# Mutational analysis of an antibody Fv against a Sphingomonas TonB C-terminal domain-containing protein

Target sequence: MLLVPPTDWSILPPLPWRTEPQPSPELAAFVERTIATDRCPIAGTRVAVEVAVFLRSDGLPRAVVPRAIDCPSVEQFAAGLVSSLARSNVRLPASGWYRTTITFDWTK

Starting Fv: VH: QVQLVQSGAEVKKPGASVKVSCKAFGYTFTRYNIHWVRQAPGQGLEWVGWISPYRGTTNYAQKFQGRVTMTRDTSISTAYMELSRLRSDDTAVYYCARRDRYRANIFIWGQGTMVTVSS VL: DIQMTQSPSSVSASVGDRVTIACRASESIFFFLNWYQQRPGKAPQLLIYAADTLESGVPSRFSGSGSGTDFTLTINSLQPEDFATYYCQQSPLSQLTFGGGTKLEIK

The two are predicted to dock like this:
Amino acid sequence: MLLVPPTDWSILPPLPWRTEPQPSPELAAFVERTIATDRCPIAGTRVAVEVAVFLRSDGLPRAVVPRAIDCPSVEQFAAGLVSSLARSNVRLPASGWYRTTITFDWTK
Amino acid sequence: QVQLVQSGAEVKKPGASVKVSCKAFGYTFTRYNIHWVRQAPGQGLEWVGWISPYRGTTNYAQKFQGRVTMTRDTSISTAYMELSRLRSDDTAVYYCARRDRYRANIFIWGQGTMVTVSS
Amino acid sequence: DIQMTQSPSSVSASVGDRVTIACRASESIFFFLNWYQQRPGKAPQLLIYAADTLESGVPSRFSGSGSGTDFTLTINSLQPEDFATYYCQQSPLSQLTFGGGTKLEIK
């Protein structure tokens, strides 16, 4: 059975990061190139990806689901990044669904 | 349950082409890129490229530019990899793979397709 | 294209030894590096993902470290079942690129 986040993400508590990630200029440049390669319909110099995370009671992510933004490659990259950065970086979680937003900004 | 099922083994002569299929089950086919990777006997793993089923866009490893074509048919949730102008060193097991939804840093692999190129 | 360079290409070691395998990316791949173990005649199996996170069921004698361009896989107290070929793999970005492999042989 697939873990599926609730339809309404506004009710999800924020992911309780110990240290909230800020994607580096290198990561943002990678996302910019990916948008171009995939010809994603994303304009401007930034993109924000909302991600739902199911945390186990031990604080490890069990499911990481990005919100669709018409760019599957960037959605999946954002999910992978959140999954990696959440490990050992979440305060005292209750098991359940949380939300977080990862923003990539390549403005010079 | 997510599954990638590939077409069967192929035996080809040098100069021919081969087209391997990868049928997807248990998920929305257009949400995940399909990667192709090969492994020659006794050799390492080699990335061939990927296709985004969403728009049909492709990205090929430089080594395969001009010889590989990746396509998909969204109506049957199937990706294809065609390699042309085959030579004996194209003999390998060819895999398709997509990212795992839950642990997006890892991949779910098809079972592999043996392609043998021999005169 | 991102190139992954693995060293050494082979290593001979005895049961109980500590073995370290290196992997270098031609440009930063952040922490998006996986390690695979491939036993003869079998498909590769995921060992470590995100540079340092052990896959479920992997013994604690395996560890990974690194970020950016330089990564290591370490096997502490080598066991007979660890004789296999190990691959690093960058996973996240636009490509799915592997190192050339390191064959670990019993001395």

The site on this TonB C-terminal domain-containing protein centred on helical residues L27, F30, F77 and L81. Around this hydrophobic patch lay the target's polar E26, R33, D38, S73 and S84, and a strand running from A63 to P66. Numbering is sequential along each chain, with binder residues marked VH or VL. All structures and changes in binding were computed, and none was measured. Each variant was made from the best design so far, called the parent.

## The helical face

VH N105, which hydrogen-bonded to target S84, was mutated to S. The predicted strength of binding persisted, and the parent was retained. The shorter serine made no stable target contact, and the bond from VH N33 to target S73 also disappeared, suggesting that neither bond was decisive in this parent.

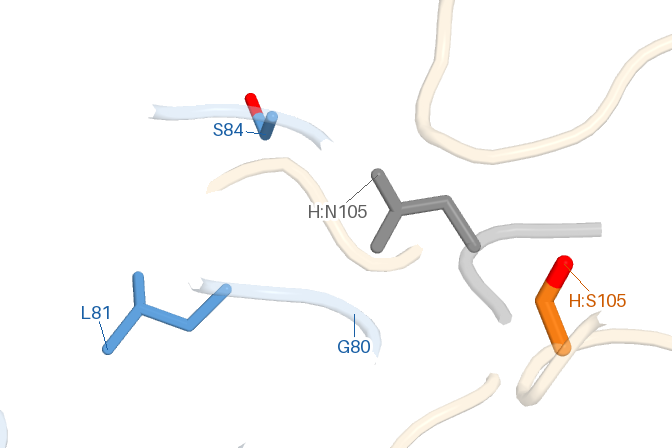
VH N to S at position 105, with the old side chain gray, the new one orange and target G80, L81 and S84 blue. Dashes in these pictures mark polar contacts in a single prediction; the text follows the consensus of the predictions, so the two can differ.

The next variant combined F to I at position 30 and P to V at position 92 of VL. The phenylalanine had rested against target E26 and L27, while the proline grazed F77. With these mutations, binding was predicted to be better, and the variant became the parent. Both new side chains reached target F30, and the valine sat more firmly on F77. VL S28 gained a hydrogen bond to target E26. Compact, beta-branched residues may have fitted the hydrophobic patch better, although their contributions were not separated.

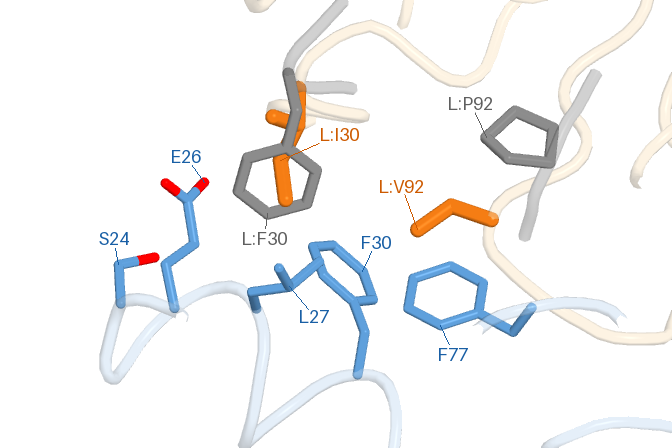
VL F to I at position 30 and P to V at position 92, with target E26, L27, F30 and F77.

VH D to H at position 100 was paired with VL I to L at position 30. The aspartate had no lasting contact, whereas the isoleucine lay against target E26, L27 and F30. Per the model, the pair probably impaired recognition, and it was dropped. The leucine only brushed target L27, and VL S28 lost its hydrogen bond. VL E27 lost a salt bridge to target R33 and approached the like-charged E26. Shifting the side chain's branch point may have unsettled CDR-L1.

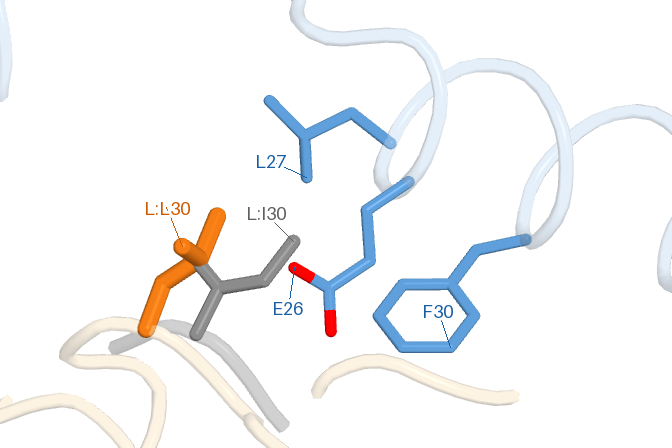
VL I to L at position 30, with target E26, L27 and F30.

In VH, R to K at position 55 accompanied N to Q at position 105. The arginine had leaned on target P41, and the asparagine had skimmed G80. Binding was expected to stay level with the parent, which was kept. The glutamine hydrogen-bonded to target S84, but the lysine found no steady partner and VH W50 left target T37. Gains and losses may have cancelled.

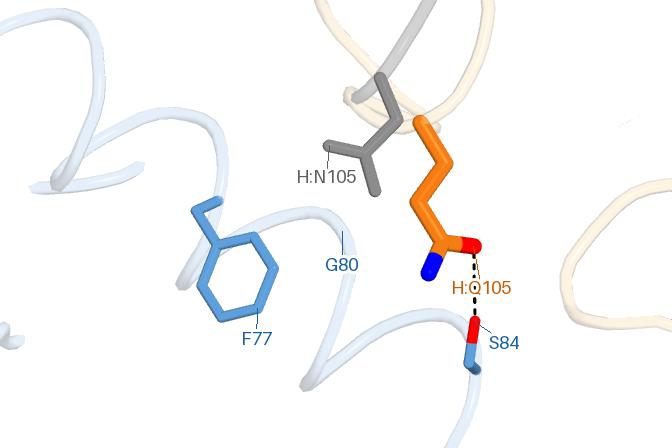
VH N to Q at position 105, with target F77, G80 and S84.

VL I to L at position 30 was then combined with VH Y to H at position 32. The isoleucine had covered target E26, L27 and F30, and the tyrosine had contacted Q76. The variant was predicted to leave the Fv less able to bind and was discarded. It could not be placed reliably on the target, so its contacts were unknown. The recurring leucine was a plausible but unproven cause.

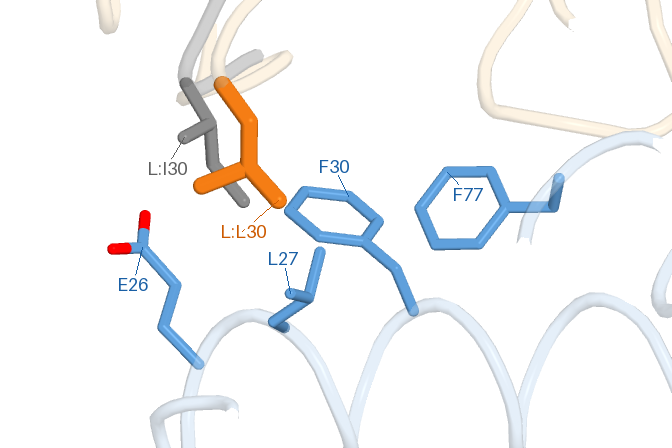
VL I to L at position 30, overlaid on the parent's pose beside target E26, L27, F30 and F77.

## CDR-H2 and CDR-L3

VH P to L at position 53 came with VL S to N at position 91. The proline had no stable contact, and the serine lightly touched target F77. The modelled strength of binding grew, and both mutations were carried forward. Neither new residue added a contact, though VL F32 gained target L81 and VH W50 lost target T37. The contacts did not explain the improvement.

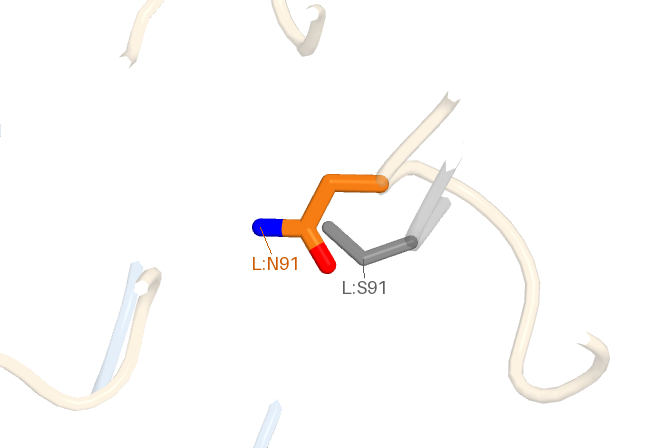
VL S to N at position 91, with no target residue near enough to be drawn.

VH T to D at position 57 replaced a residue with no steady target partner in this parent. With this mutation, binding was predicted to be comparable, and the parent stood. The aspartate only grazed target D38, perhaps too loosely for the like charges to matter.

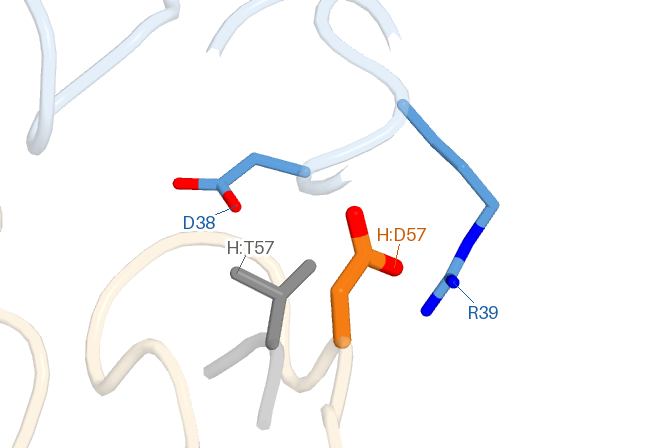
VH T to D at position 57, with target D38 and R39.

VH S to N at position 52 altered a residue in marginal contact with target P72. Per the model, recognition probably remained intact, and the parent was unchanged. The asparagine made the same faint contact, suggesting that either small polar residue was tolerated.

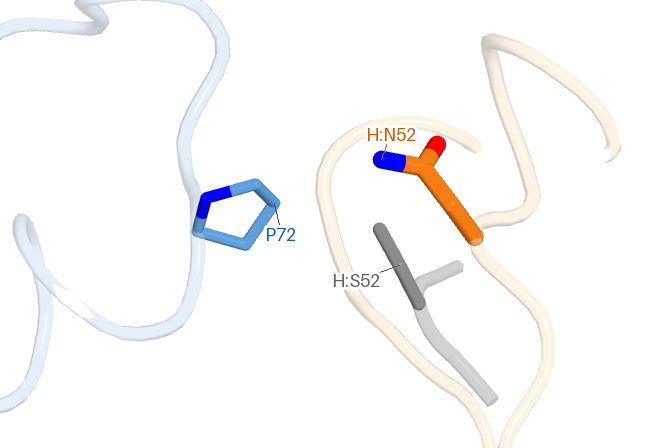
VH S to N at position 52, with target P72.

VL Q to R at position 95 replaced a glutamine that had no lasting contact. Binding was expected to increase, and this variant became the parent. The arginine also lacked a stable contact, while VL F31 gained target S84 and VL F32 lost target L81. Longer-range attraction to acidic target residues was possible, but the contacts offered no clear explanation.

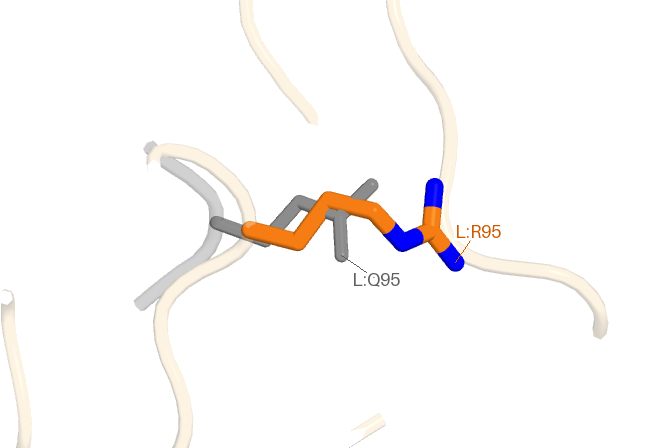
VL Q to R at position 95, with no target residue close enough to show.

## The polar rim

In VH, N to R at position 33 was joined by W to F at position 50. The asparagine had hydrogen-bonded to target S73, and the tryptophan had rested on D38. The variant was predicted to leave the Fv far less able to bind and was rejected. No dependable model of the complex emerged, so crowding by the long arginine remained a conjecture.

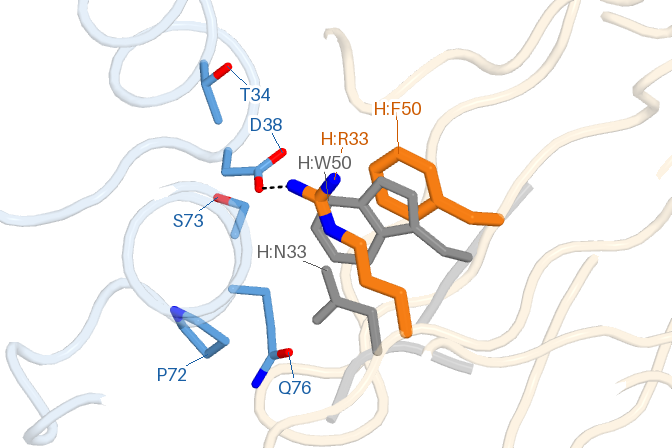
VH N to R at position 33 and W to F at position 50, with target D38, P72, S73 and Q76.

VH R to L at position 55 was paired with VL S to G at position 28. The arginine had hydrogen-bonded to the backbone of target D38 and R39, and the serine to E26. The computed strength of binding shrank, and the parent was retained. The leucine settled against target P72, while the glycine only skimmed E26 and F30. The new hydrophobic contact apparently did not repay the lost hydrogen bonds.

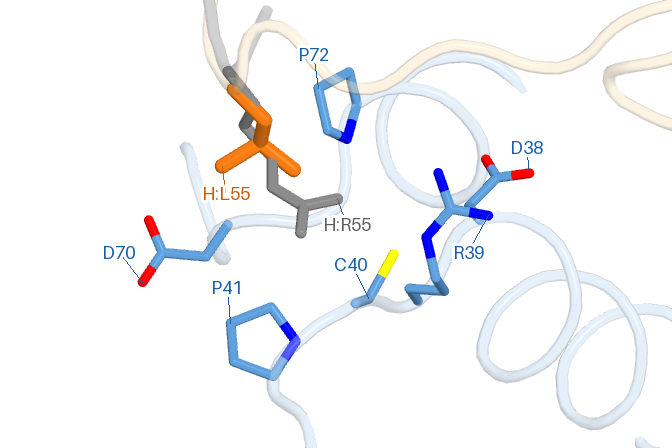
VH R to L at position 55, with target D38, R39, P41 and P72.

In VL, E to D at position 27 accompanied S to D at position 28. The glutamate had formed a salt bridge with target R33, and the serine had bonded to E26. With these mutations, binding was predicted to be far poorer, and neither was kept. The salt bridge survived, but the hydrogen bond vanished, as did the contacts of VL I30 with target E26 and VL L93 with target R33. A carboxylate in place of the serine's hydroxyl probably repelled target E26.

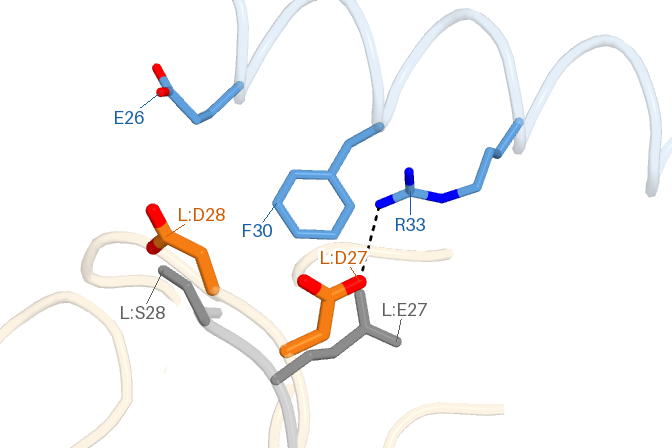
VL E to D at position 27 and S to D at position 28, with target E26, F30 and R33.

## The aromatic patch

VL V to L at position 92 was combined with VL L to I at position 93. Both original residues had contacted target F30, with the valine also on F77 and the leucine on R33. Per the model, the pair probably impaired recognition severely, and it was dropped. VL L92 retained only target F77, and VL I93 made no stable contact. Hydrogen bonds from VH N105 to the target G80 backbone and from VL S28 to target E26 were also lost. Since hydrophobicity was preserved, shape seemed to matter here.

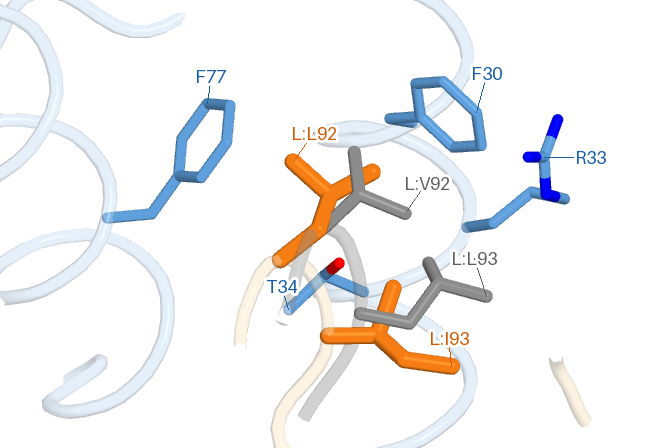
VL V to L at position 92 and L to I at position 93, with target F30, R33 and F77.

VL L to I at position 93 was next paired with VH N to H at position 33. The leucine had lain against target F30 and R33, and the asparagine had bonded to S73. Binding was expected to decrease relative to the parent, which was kept. The histidine preserved that bond and added target P72, whereas the isoleucine held F30 but lost R33. This pointed to the isoleucine without excluding a cost from the bulkier histidine.

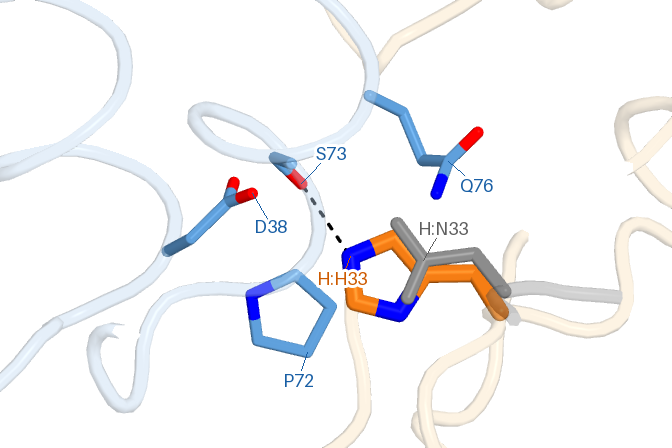
VH N to H at position 33, with target D38, P72, S73 and Q76.

In VL, Y to E at framework position 49 came with V to S at position 92. The tyrosine had brushed target R87, and the valine had spanned F30 and F77. The variant was predicted to leave the Fv much less able to bind and was discarded. The glutamate formed a salt bridge with target R87, but the serine lost F77, and VL L93 lost target R33. A peripheral charge pair probably could not offset a small polar residue on the aromatic patch.

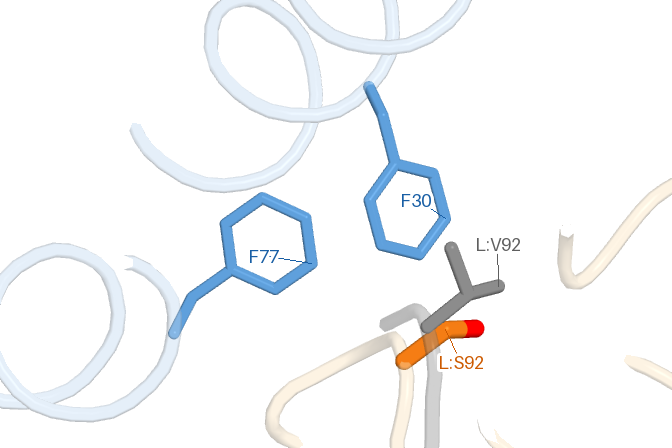
VL V to S at position 92, with target F30 and F77.

## CDR-H3 and the target strand

In VH, Y to N at position 54 accompanied R to Y at position 101. The tyrosine had grazed target D70 and P72, and the arginine had loosely touched L3, V4, P5, V64 and V65. The predicted strength of binding grew, and the variant became the parent. VH N54 kept the same light contacts, while VH Y101 settled on target V65. Target T37 gained a backbone hydrogen bond from VH N59 and a contact with VL R95. An aromatic ring may have suited the nonpolar strand better than a flexible cation, although neither mutation was tested alone.

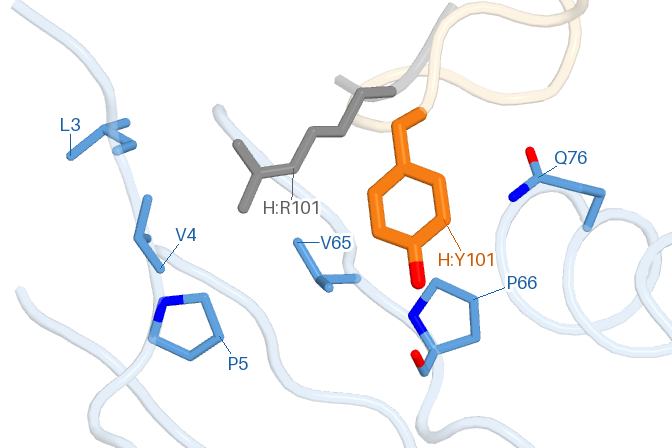
VH R to Y at position 101, with target L3, V4, P5 and V65.

VH Y to A at position 101 was combined with VL L to F at position 93. The tyrosine had rested on target V65, and the leucine on F30 and R33. With these mutations, binding was predicted to be poorer, and the parent stood. The alanine merely brushed target V64, and the phenylalanine kept R33 but exchanged F30 for T37. Either loss of hydrophobic packing could have been responsible.

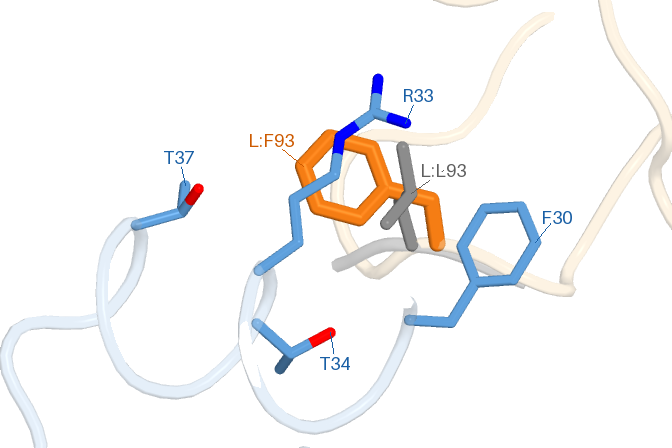
VL L to F at position 93, with target F30, R33, T34 and T37.

## The complete interface

The best design overall: VH: QVQLVQSGAEVKKPGASVKVSCKAFGYTFTRYNIHWVRQAPGQGLEWVGWISLNRGTTNYAQKFQGRVTMTRDTSISTAYMELSRLRSDDTAVYYCARRDYYRANIFIWGQGTMVTVSS VL: DIQMTQSPSSVSASVGDRVTIACRASESIIFFLNWYQQRPGKAPQLLIYAADTLESGVPSRFSGSGSGTDFTLTINSLQPEDFATYYCQQNVLSRLTFGGGTKLEIK

In VH it carried L53, N54 and Y101, and in VL it carried I30, N91, V92 and R95. It was predicted to bind far better than the starting Fv, and its interface was modelled with confidence.

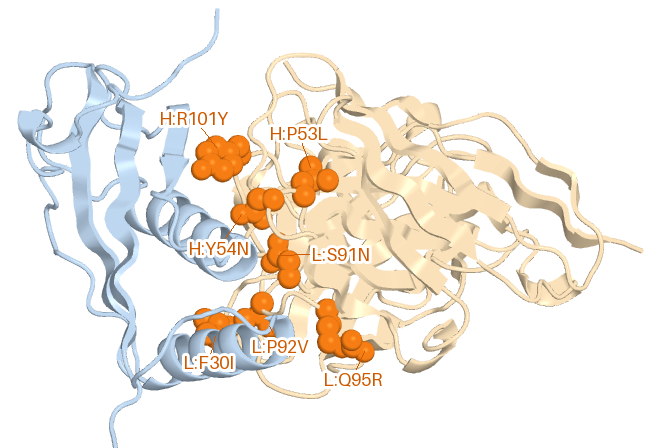
The final complex, with the target pale blue, the binder pale orange and side chains differing from the start as orange spheres.

The predictions favored closely fitting aliphatic residues over target L27, F30 and F77, namely VL I30, V92 and L93, alongside the aromatic VL F32. On the strand they favored aromatic rings, with VH Y101 on target V65 and VH Y102 on target A63 and the nearby L2 and L3. At the rim, the preferred design paired VL S28 with target E26, VL E27 with target R33, VH R31 with target E75, VH N33 with target S73 and VH R55 with the target R39 backbone. VH positions 52, 57 and 105 tolerated the polar replacements tried.

The unfavorable mutations all came in pairs, so individual blame remained an inference. With that caveat, the predictions argued against an acid beside target E26, a larger residue at VH 33, a truncated side chain at VH 101, and any departure tried from the branching, size or hydrophobicity of VL I30, V92 and L93.